# Nanobody variants against a Proteus DUF6694 family lipoprotein

Target, a DUF6694 family lipoprotein from Proteus: MKKFLTVAVLSLFLIGCGEAKFKASSTDEIKQSMQLMKEELPAEQFAQLQKAVLKAMFEVGSTKGSDQEKQQLFKDKLDGKTAKEIIEMAEKK

Starting nanobody (numbered sequentially along the chain): QVQLQESGGGLVQAGGSLRLSCAASAAISSLIGVGWYRQAPGKERAAAAAAFGDGSTIAADSVKGRFTISRDNAKNTVYLQMNSLKPEDTAVYYCAAILNFGPDFDYWGQGTQVTVSS

In silico complex, binder last:
Amino acid sequence: MKKFLTVAVLSLFLIGCGEAKFKASSTDEIKQSMQLMKEELPAEQFAQLQKAVLKAMFEVGSTKGSDQEKQQLFKDKLDGKTAKEIIEMAEKK
Amino acid sequence: QVQLQESGGGLVQAGGSLRLSCAASAAISSLIGVGWYRQAPGKERAAAAAAFGDGSTIAADSVKGRFTISRDNAKNTVYLQMNSLKPEDTAVYYCAAILNFGPDFDYWGQGTQVTVSS
Repeated sequence: MKKFLTVAVLSLFLIGCGEAKFKASSTDEIKQSMQLMKEELPAEQFAQLQKAVLKAMFEVGSTKGSDQEKQQLFKDKLDGKTAKEIIEMAEKK
Repeated sequence: QVQLQESGGGLVQAGGSLRLSCAASAAISSLIGVGWYRQAPGKERAAAAAAFGDGSTIAADSVKGRFTISRDNAKNTVYLQMNSLKPEDTAVYYCAAILNFGPDFDYWGQGTQVTVSS
């Protein structure tokens, strides 16, 4: 089975059945999450997501702590959430 | 590798203005964004403001409305216009590059001192 079947199933899932969830356990997963959500969302909503994620980075960067503590705090804010949930979280406060 | 160099710091009276520059060794259009952090004597480094590749910006509440970020892509330079300066703004200001979304910034400059006298 080639990547085409995997891509087709993923694309159908993202378009028709569900929303991608942000994975924030590593830099590579964060990159992949942003790319997937860029493909999923209209440009205006993706811009809102970018701003929400950057707000989270900004907040984490303002905290005292080790690299590991900051990584965990960033993960706690974003991991497992859909783009809509992340945007709504940032807009609430 | 991206190298960042800040300039434009100095001594200024309260209520005055300064413009900081951050020159990048790589095209700033290839960065997700550039942020400004500051560290006052005896305090932790704190985020001040950031500008992103899509033109959006974010600023800490303490500087909102007073600090403005702008970019000159042709010069690979980001500016921080600092108005209505207060003694509390006294700090070393660092430019930092954002290549990847994540909990940390990828590259940092050497810093430039800003001193605001009362």

All structures were computed, and each effect on binding is a judgement drawn from the modelled interface rather than a measurement.

## CDR2 and CDR3 along the target helices

Variant 1 combined T57R in CDR2 with F101L in CDR3 and was predicted to diminish binding relative to the starting design. Binder T57 had made no consistent contact, whereas F101 had lain against target M34, Q50, V53, L54 and M57. The variant could not be placed reliably. A leucine may have been too small for that largely hydrophobic patch, although the arginine could also have contributed.

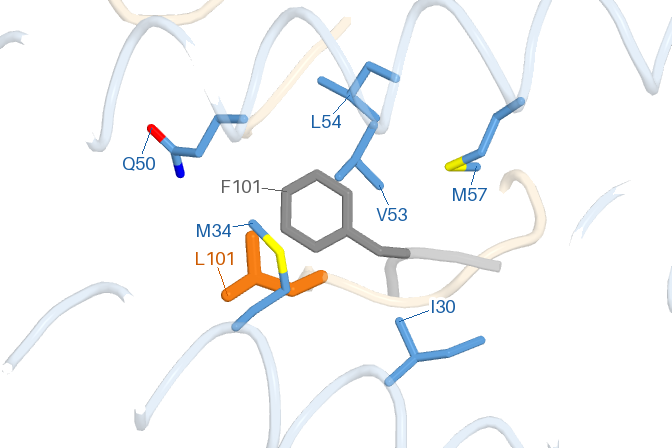
F101L beside target M34, V53, L54 and M57, with the old side chain in gray, the new one in orange and target residues in blue. The close-ups each come from a single predicted structure, whose polar contacts are dashed; only those that persist from model to model count as bonds in the text.

In variant 2, I58L in CDR2 and D104G in CDR3 were predicted to be neutral. Leucine rested on target K55 and F58, as isoleucine had. Glycine removed a negative charge near target D67 and only grazed target M57. Relieving that possible repulsion brought no evident net gain, and the starting design remained the running best.

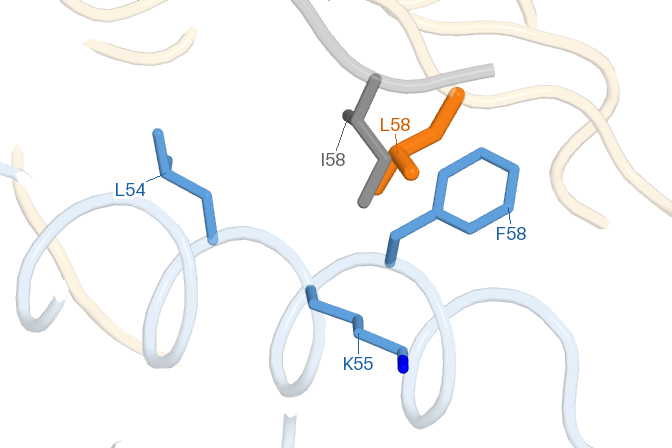
I58L with target L54, K55 and F58.

The CDR3 replacements N100L and P103D, in variant 3, were expected to hurt. Binder N100 had leaned on target K31, and P103 on target Q71 and F74, but the new binding geometry was uncertain. Losing either the polar amide or the proline's restraint on the loop could have been responsible.

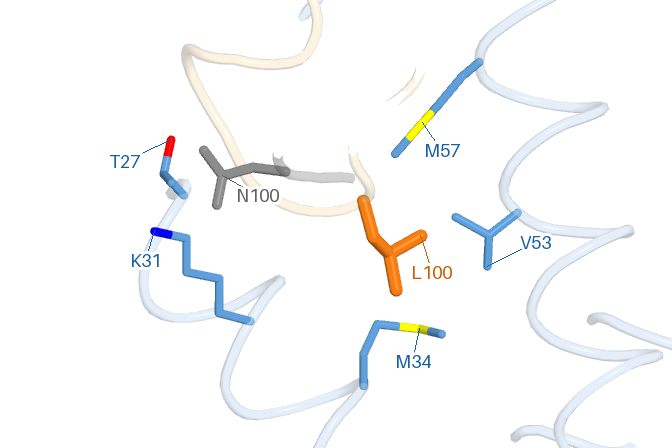
N100L near target T27, K31 and M34.

Variant 4 carried F101I and G102L and was predicted to be deleterious. It exchanged the ring on the target's M34, V53, L54 and M57 patch for a smaller, branched side chain, and added bulk where glycine had just brushed target I30, M57 and F74. No dependable pose emerged. Poorer filling and crowding were both plausible causes.

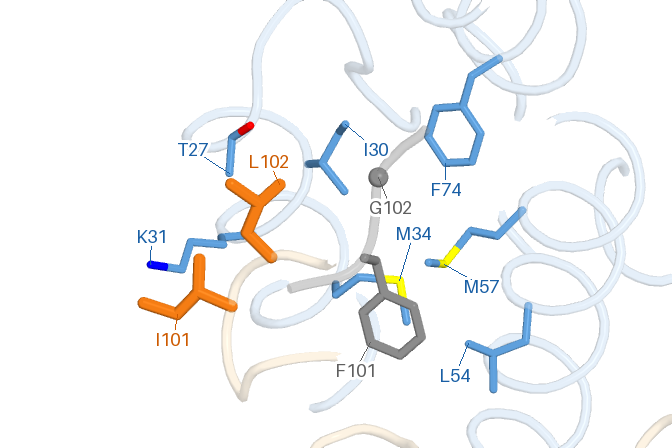
F101I and G102L laid onto the earlier design's pose, near target I30, M34, L54, M57 and F74.

Together, D54M in CDR2 and I98V in CDR3 were expected to make little difference in variant 5. Neither aspartate nor methionine at binder position 54 engaged the target consistently, and valine kept the isoleucine's contact with target M57. With the contacts preserved and no gain predicted, the starting design was retained.

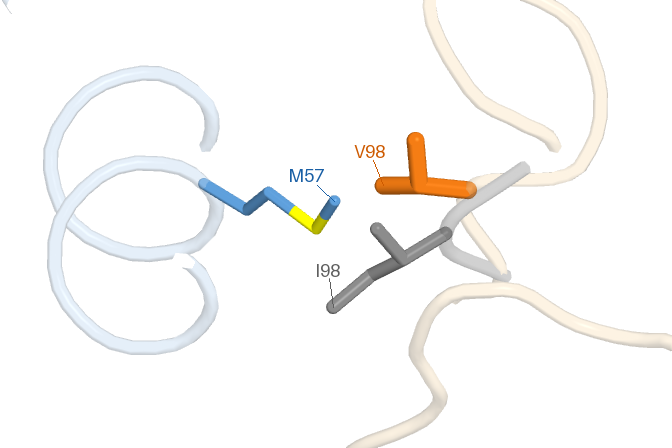
I98V near target M57, with the old binder laid onto the new pose.

## Binder side chains around target L54

Variant 6, the single CDR2 replacement A50I, was predicted to boost binding greatly. The alanine had made no steady contact, but isoleucine reached target L54 and F58, probably filling a space against these two hydrophobic side chains.

The pose also shifted. Binder I32 gained a contact with target Q50, binder F52 with target K55, and binder D54 with target K51. In CDR3, I98 left target M57 and now lay on target L54, while N100 and P103 lost their packing on target K31 and Q71, respectively. This variant became the running best.

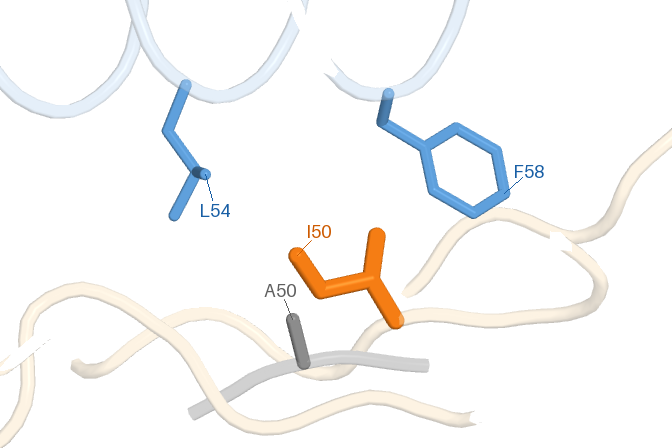
A50I with target L54 and F58.

Variant 7 added I98V and P103D, which were predicted to be beneficial. Valine stayed on target L54, and binder position 103 kept its backbone hydrogen bond to target K31, so the contacts did not explain the gain. An acidic residue might have suited the lysine's surroundings, but neither replacement was tested alone. Both had appeared in neutral or deleterious pairs before the pose shifted, suggesting that their effects depended on context. Both were carried forward in the new running best.

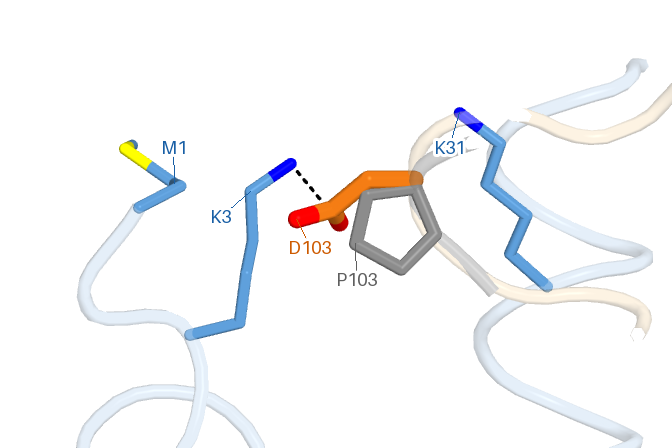
P103D with target M1, K3 and K31.

I50L, in variant 8, was expected neither to help nor to hurt. Leucine covered target L54 and F58 just as isoleucine had, suggesting that hydrophobic bulk mattered more here than the position of the branch. The running best kept I50.

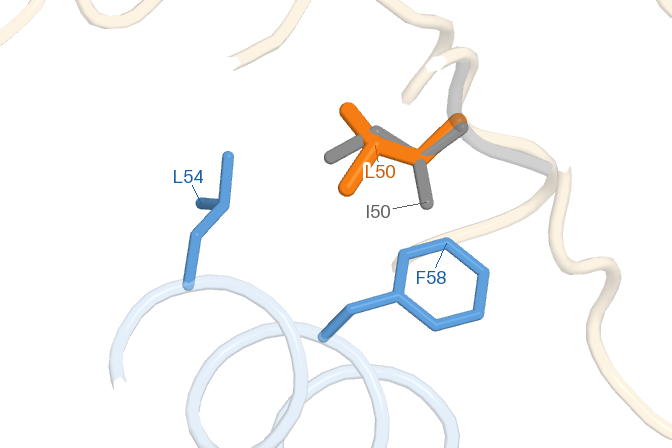
I50L with target L54 and F58.

For variant 9, I32F in CDR1 and the reversion V98I were predicted to be strongly deleterious. Binder I32 had touched target Q50 and L54, and V98 had also touched that leucine. The resulting complex could not be modelled with confidence. Because I98 had been accommodated in variant 6, crowding by the new aromatic ring was the likelier cause, though it was not isolated.

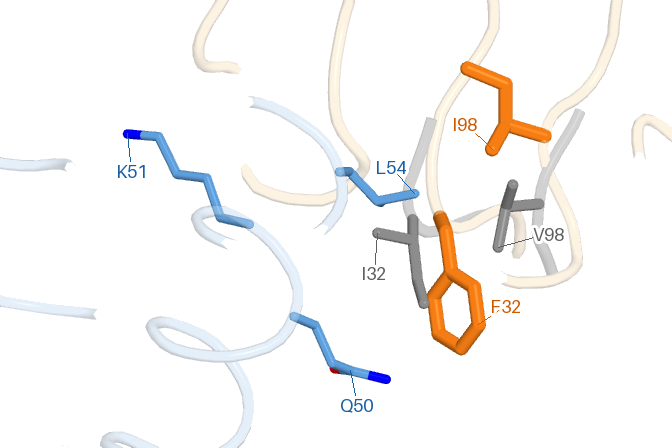
I32F and V98I near target Q50, K51 and L54.

## Target K51 and the binder's aromatic contacts

Variant 10 introduced D54E alone and was expected to hurt considerably. Binder D54 had rested against target K51 and formed a salt bridge with it. Glutamate kept the charge, yet made no lasting contact, and the nanobody adopted a different pose. One extra methylene may have put the carboxylate out of register with the lysine.

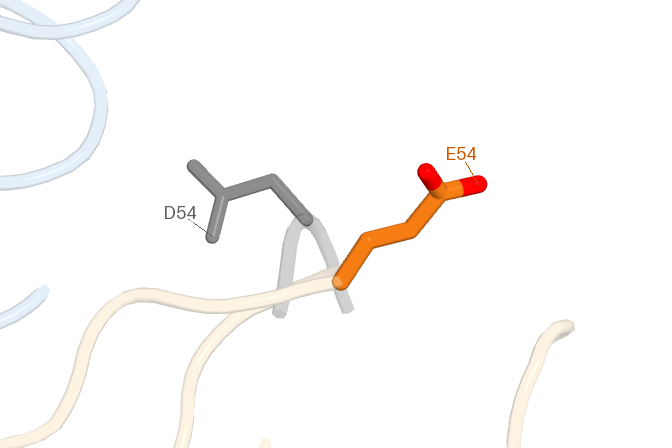
D54E, with the old binder laid onto the new pose and no target residue close enough to be drawn.

A large loss of binding was predicted for variant 11, which paired F52M with F101M. At binder position 52, methionine preserved the contacts with target K51, L54 and K55. At position 101 it kept target M34, V53 and L54 but no longer reached Q50 or M57. Binder S56 also lost its hydrogen bond to target K51, and F105 its contact with target T27. Flexible methionines probably supported the interface less well than broad, rigid rings, although their separate effects were unknown.

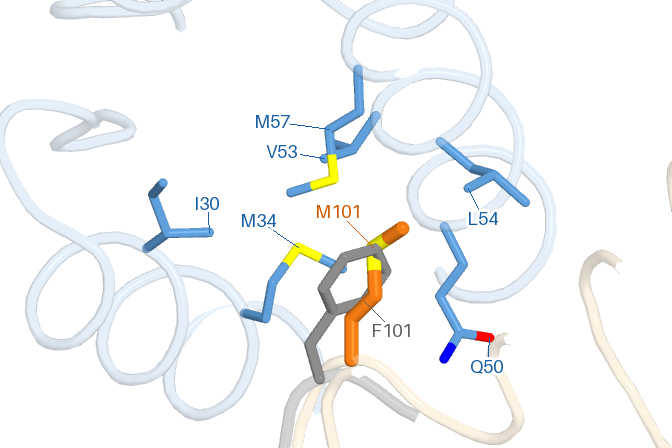
F101M with target M34, Q50, V53, L54 and M57.

D54Q, in variant 12, was predicted to diminish binding sharply. The longer, uncharged side chain could not reproduce the salt bridge to target K51, and the nanobody's placement became unreliable. Taken with D54E, this suggested that the site needed a short acidic residue. The tolerance of methionine in variant 5 dated from before binder position 54 had engaged the lysine.

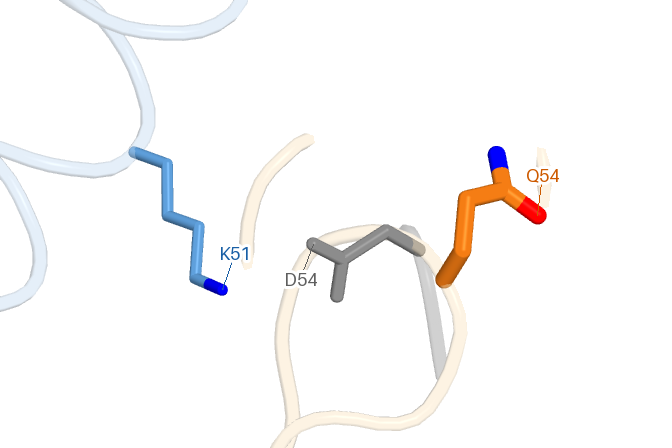
D54Q laid onto the earlier design's pose, beside target K51.

Variant 13 combined D54S with G102K and was expected to hurt badly. In a different pose, serine formed a hydrogen bond to target Q50 in place of the salt bridge to K51. The glycine had lightly touched target K31, while the new lysine found no steady partner. Loss of the salt bridge may have sufficed, but a positive charge introduced near target K31 could have added to the cost.

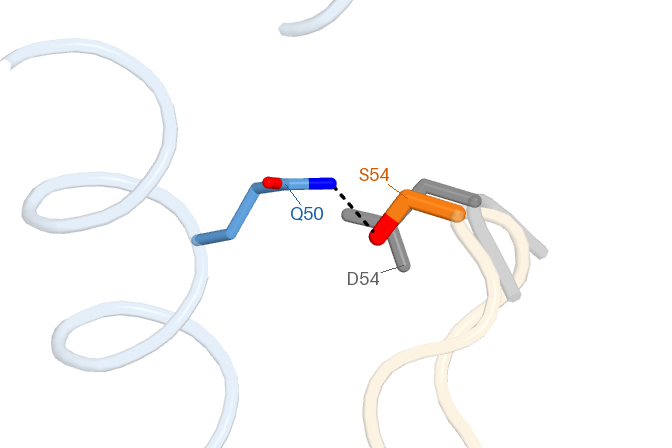
D54S near target Q50, with the old binder laid onto the new pose.

In variant 14, F101Y and F105A were predicted to be highly deleterious. Tyrosine retained only target M34 and Q50, giving up V53, L54 and M57. Binder F105 had spanned target T27, I30, K31 and M57, and alanine held none of these. A hydroxyl may have fitted poorly in the first hydrophobic patch, and a methyl group was probably too small for the second. Variant 7 remained the running best.

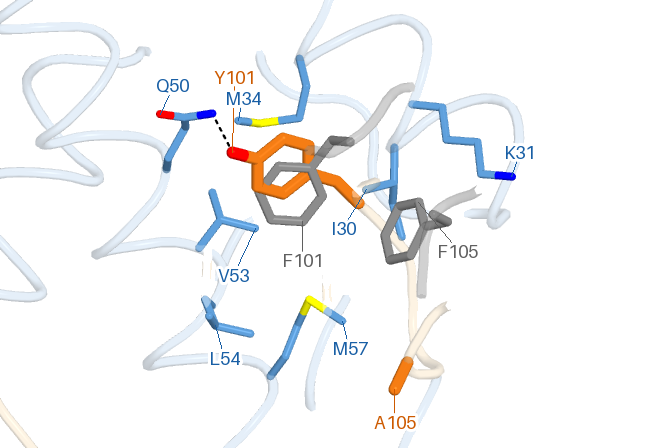
F101Y and F105A with target I30, K31, M34, V53, L54 and M57.

## Aliphatic contacts and the CDR3 loop

Variant 15, with I32V and I58L, was expected to help. Valine maintained the contacts with target Q50 and L54 using a smaller side chain. Binder I58 had touched only target F58 in this pose, whereas leucine also reached target K55, whose long hydrocarbon stem can support nonpolar packing. That extra contact or an easier fit in CDR1 could have explained the gain. Both replacements entered the new running best.

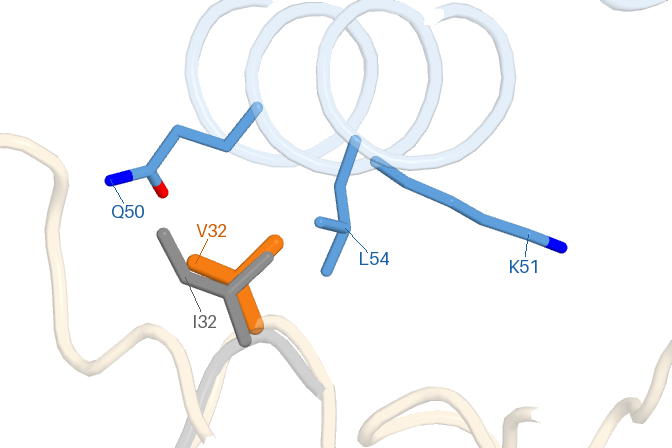
I32V with target Q50, K51 and L54.

D54A and F105I, in variant 16, were predicted to diminish binding greatly. Alanine lost the salt bridge to target K51, isoleucine held none of the phenylalanine's contacts with target T27, I30, K31 and M57, and the pose changed. Two separate anchors appeared to have been removed at once, so the cost could not be apportioned.

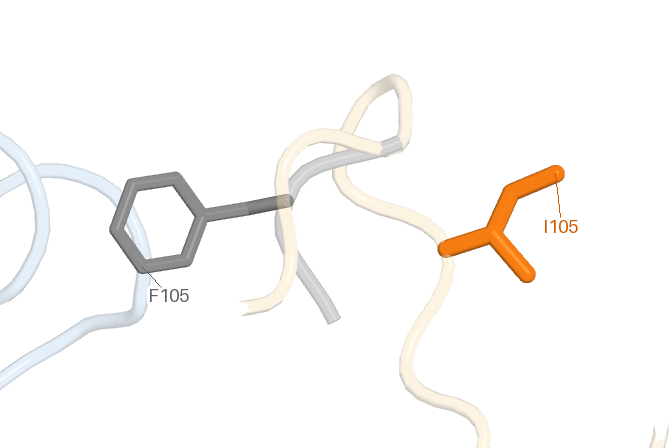
F105I, with the old binder laid onto the new pose and no target residue near enough to be shown.

Variant 17 paired L58V with F105H and was expected to hurt substantially. The shorter valine kept target F58 but lost K55. Histidine, smaller and more polar than phenylalanine, made only a glancing contact with target T27. A new backbone hydrogen bond between binder F101 and target Q50 apparently did not make up for the reduced packing.

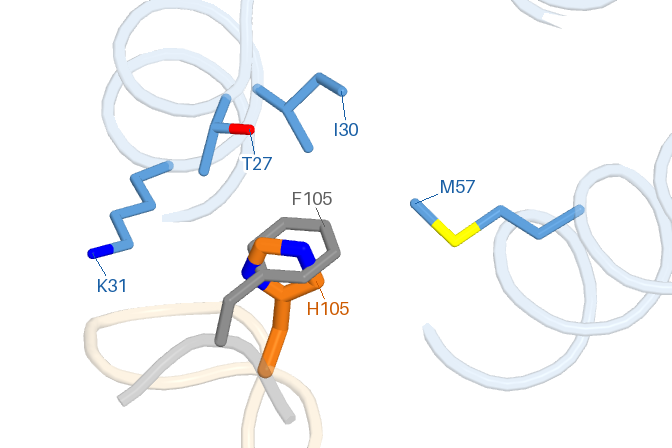
F105H with target T27, I30, K31 and M57.

V32S and N100R were predicted to be strongly deleterious in variant 18. Serine only skimmed target Q50 and L54, where valine had packed. Binder N100 had scarcely reached target Q50, and both R100 and its neighbour L99 now formed backbone hydrogen bonds to it. However, binder F101 lost target M34, Q50 and V53. The new polar contacts thus seemed to come at the expense of more valuable hydrophobic packing.

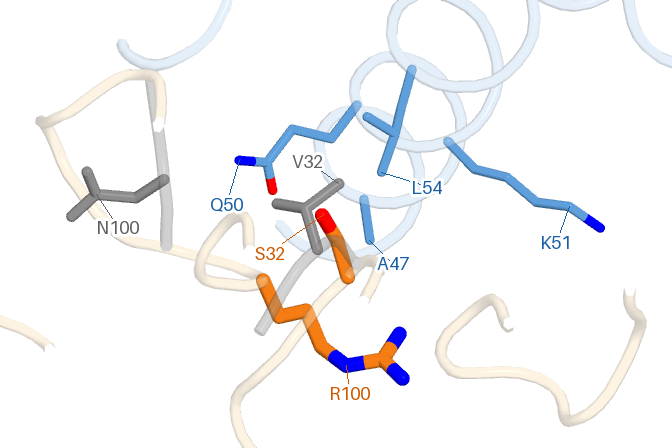
V32S and N100R with target A47, Q50, K51 and L54.

## The assembled interface

The best design overall was variant 15, carrying I32V, A50I, I58L, I98V and P103D. It was predicted to bind far better than the starting nanobody, and its interface was modelled with confidence.

Final sequence: QVQLQESGGGLVQAGGSLRLSCAASAAISSLVGVGWYRQAPGKERAAAAIAFGDGSTLAADSVKGRFTISRDNAKNTVYLQMNSLKPEDTAVYYCAAVLNFGDDFDYWGQGTQVTVSS

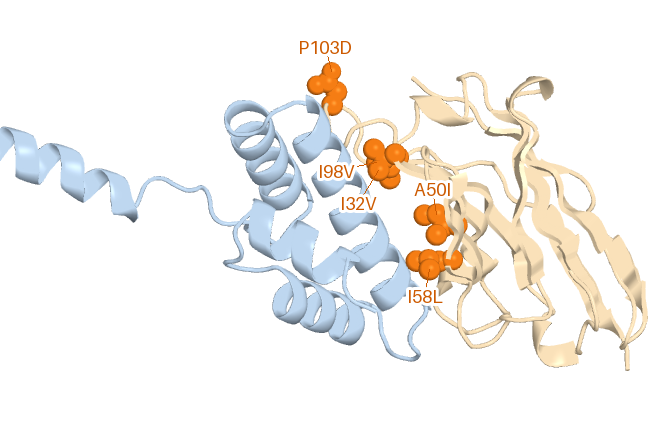
The final complex, with the target in pale blue, the binder in pale orange and the side chains that differ from the start as orange spheres.

## What the target wants from a binder

The predictions favored hydrophobic coverage of the helical face around target L54 and F58. Isoleucine or leucine at binder position 50 reached both, and introducing the isoleucine gave the one large gain. Around it, the preferred design had compact valines at positions 32 and 98 on target L54, F52 across target K51, L54 and K55, and leucine at position 58 on target K55 and F58.

In CDR3, the predictions favored two phenylalanines: F101 on target M34, Q50, V53, L54 and M57, and F105 on target T27, I30, K31 and M57. Every variant that replaced either was predicted to bind less well, though each also carried a second replacement.

The clearest polar preference was aspartate at binder position 54, paired with target K51, which also formed a hydrogen bond with binder S56. Binder D103 made a backbone hydrogen bond to target K31. Framework residues E44, R45 and A47 contacted the target between F58 and K70, but were not varied.

The predictions argued against lengthening or neutralizing binder D54 once it had engaged target K51, and against giving up aromatic packing for new hydrogen bonds. On the weaker evidence of paired replacements, they also disfavored an aromatic or polar residue at binder position 32 and large side chains in place of binder G102.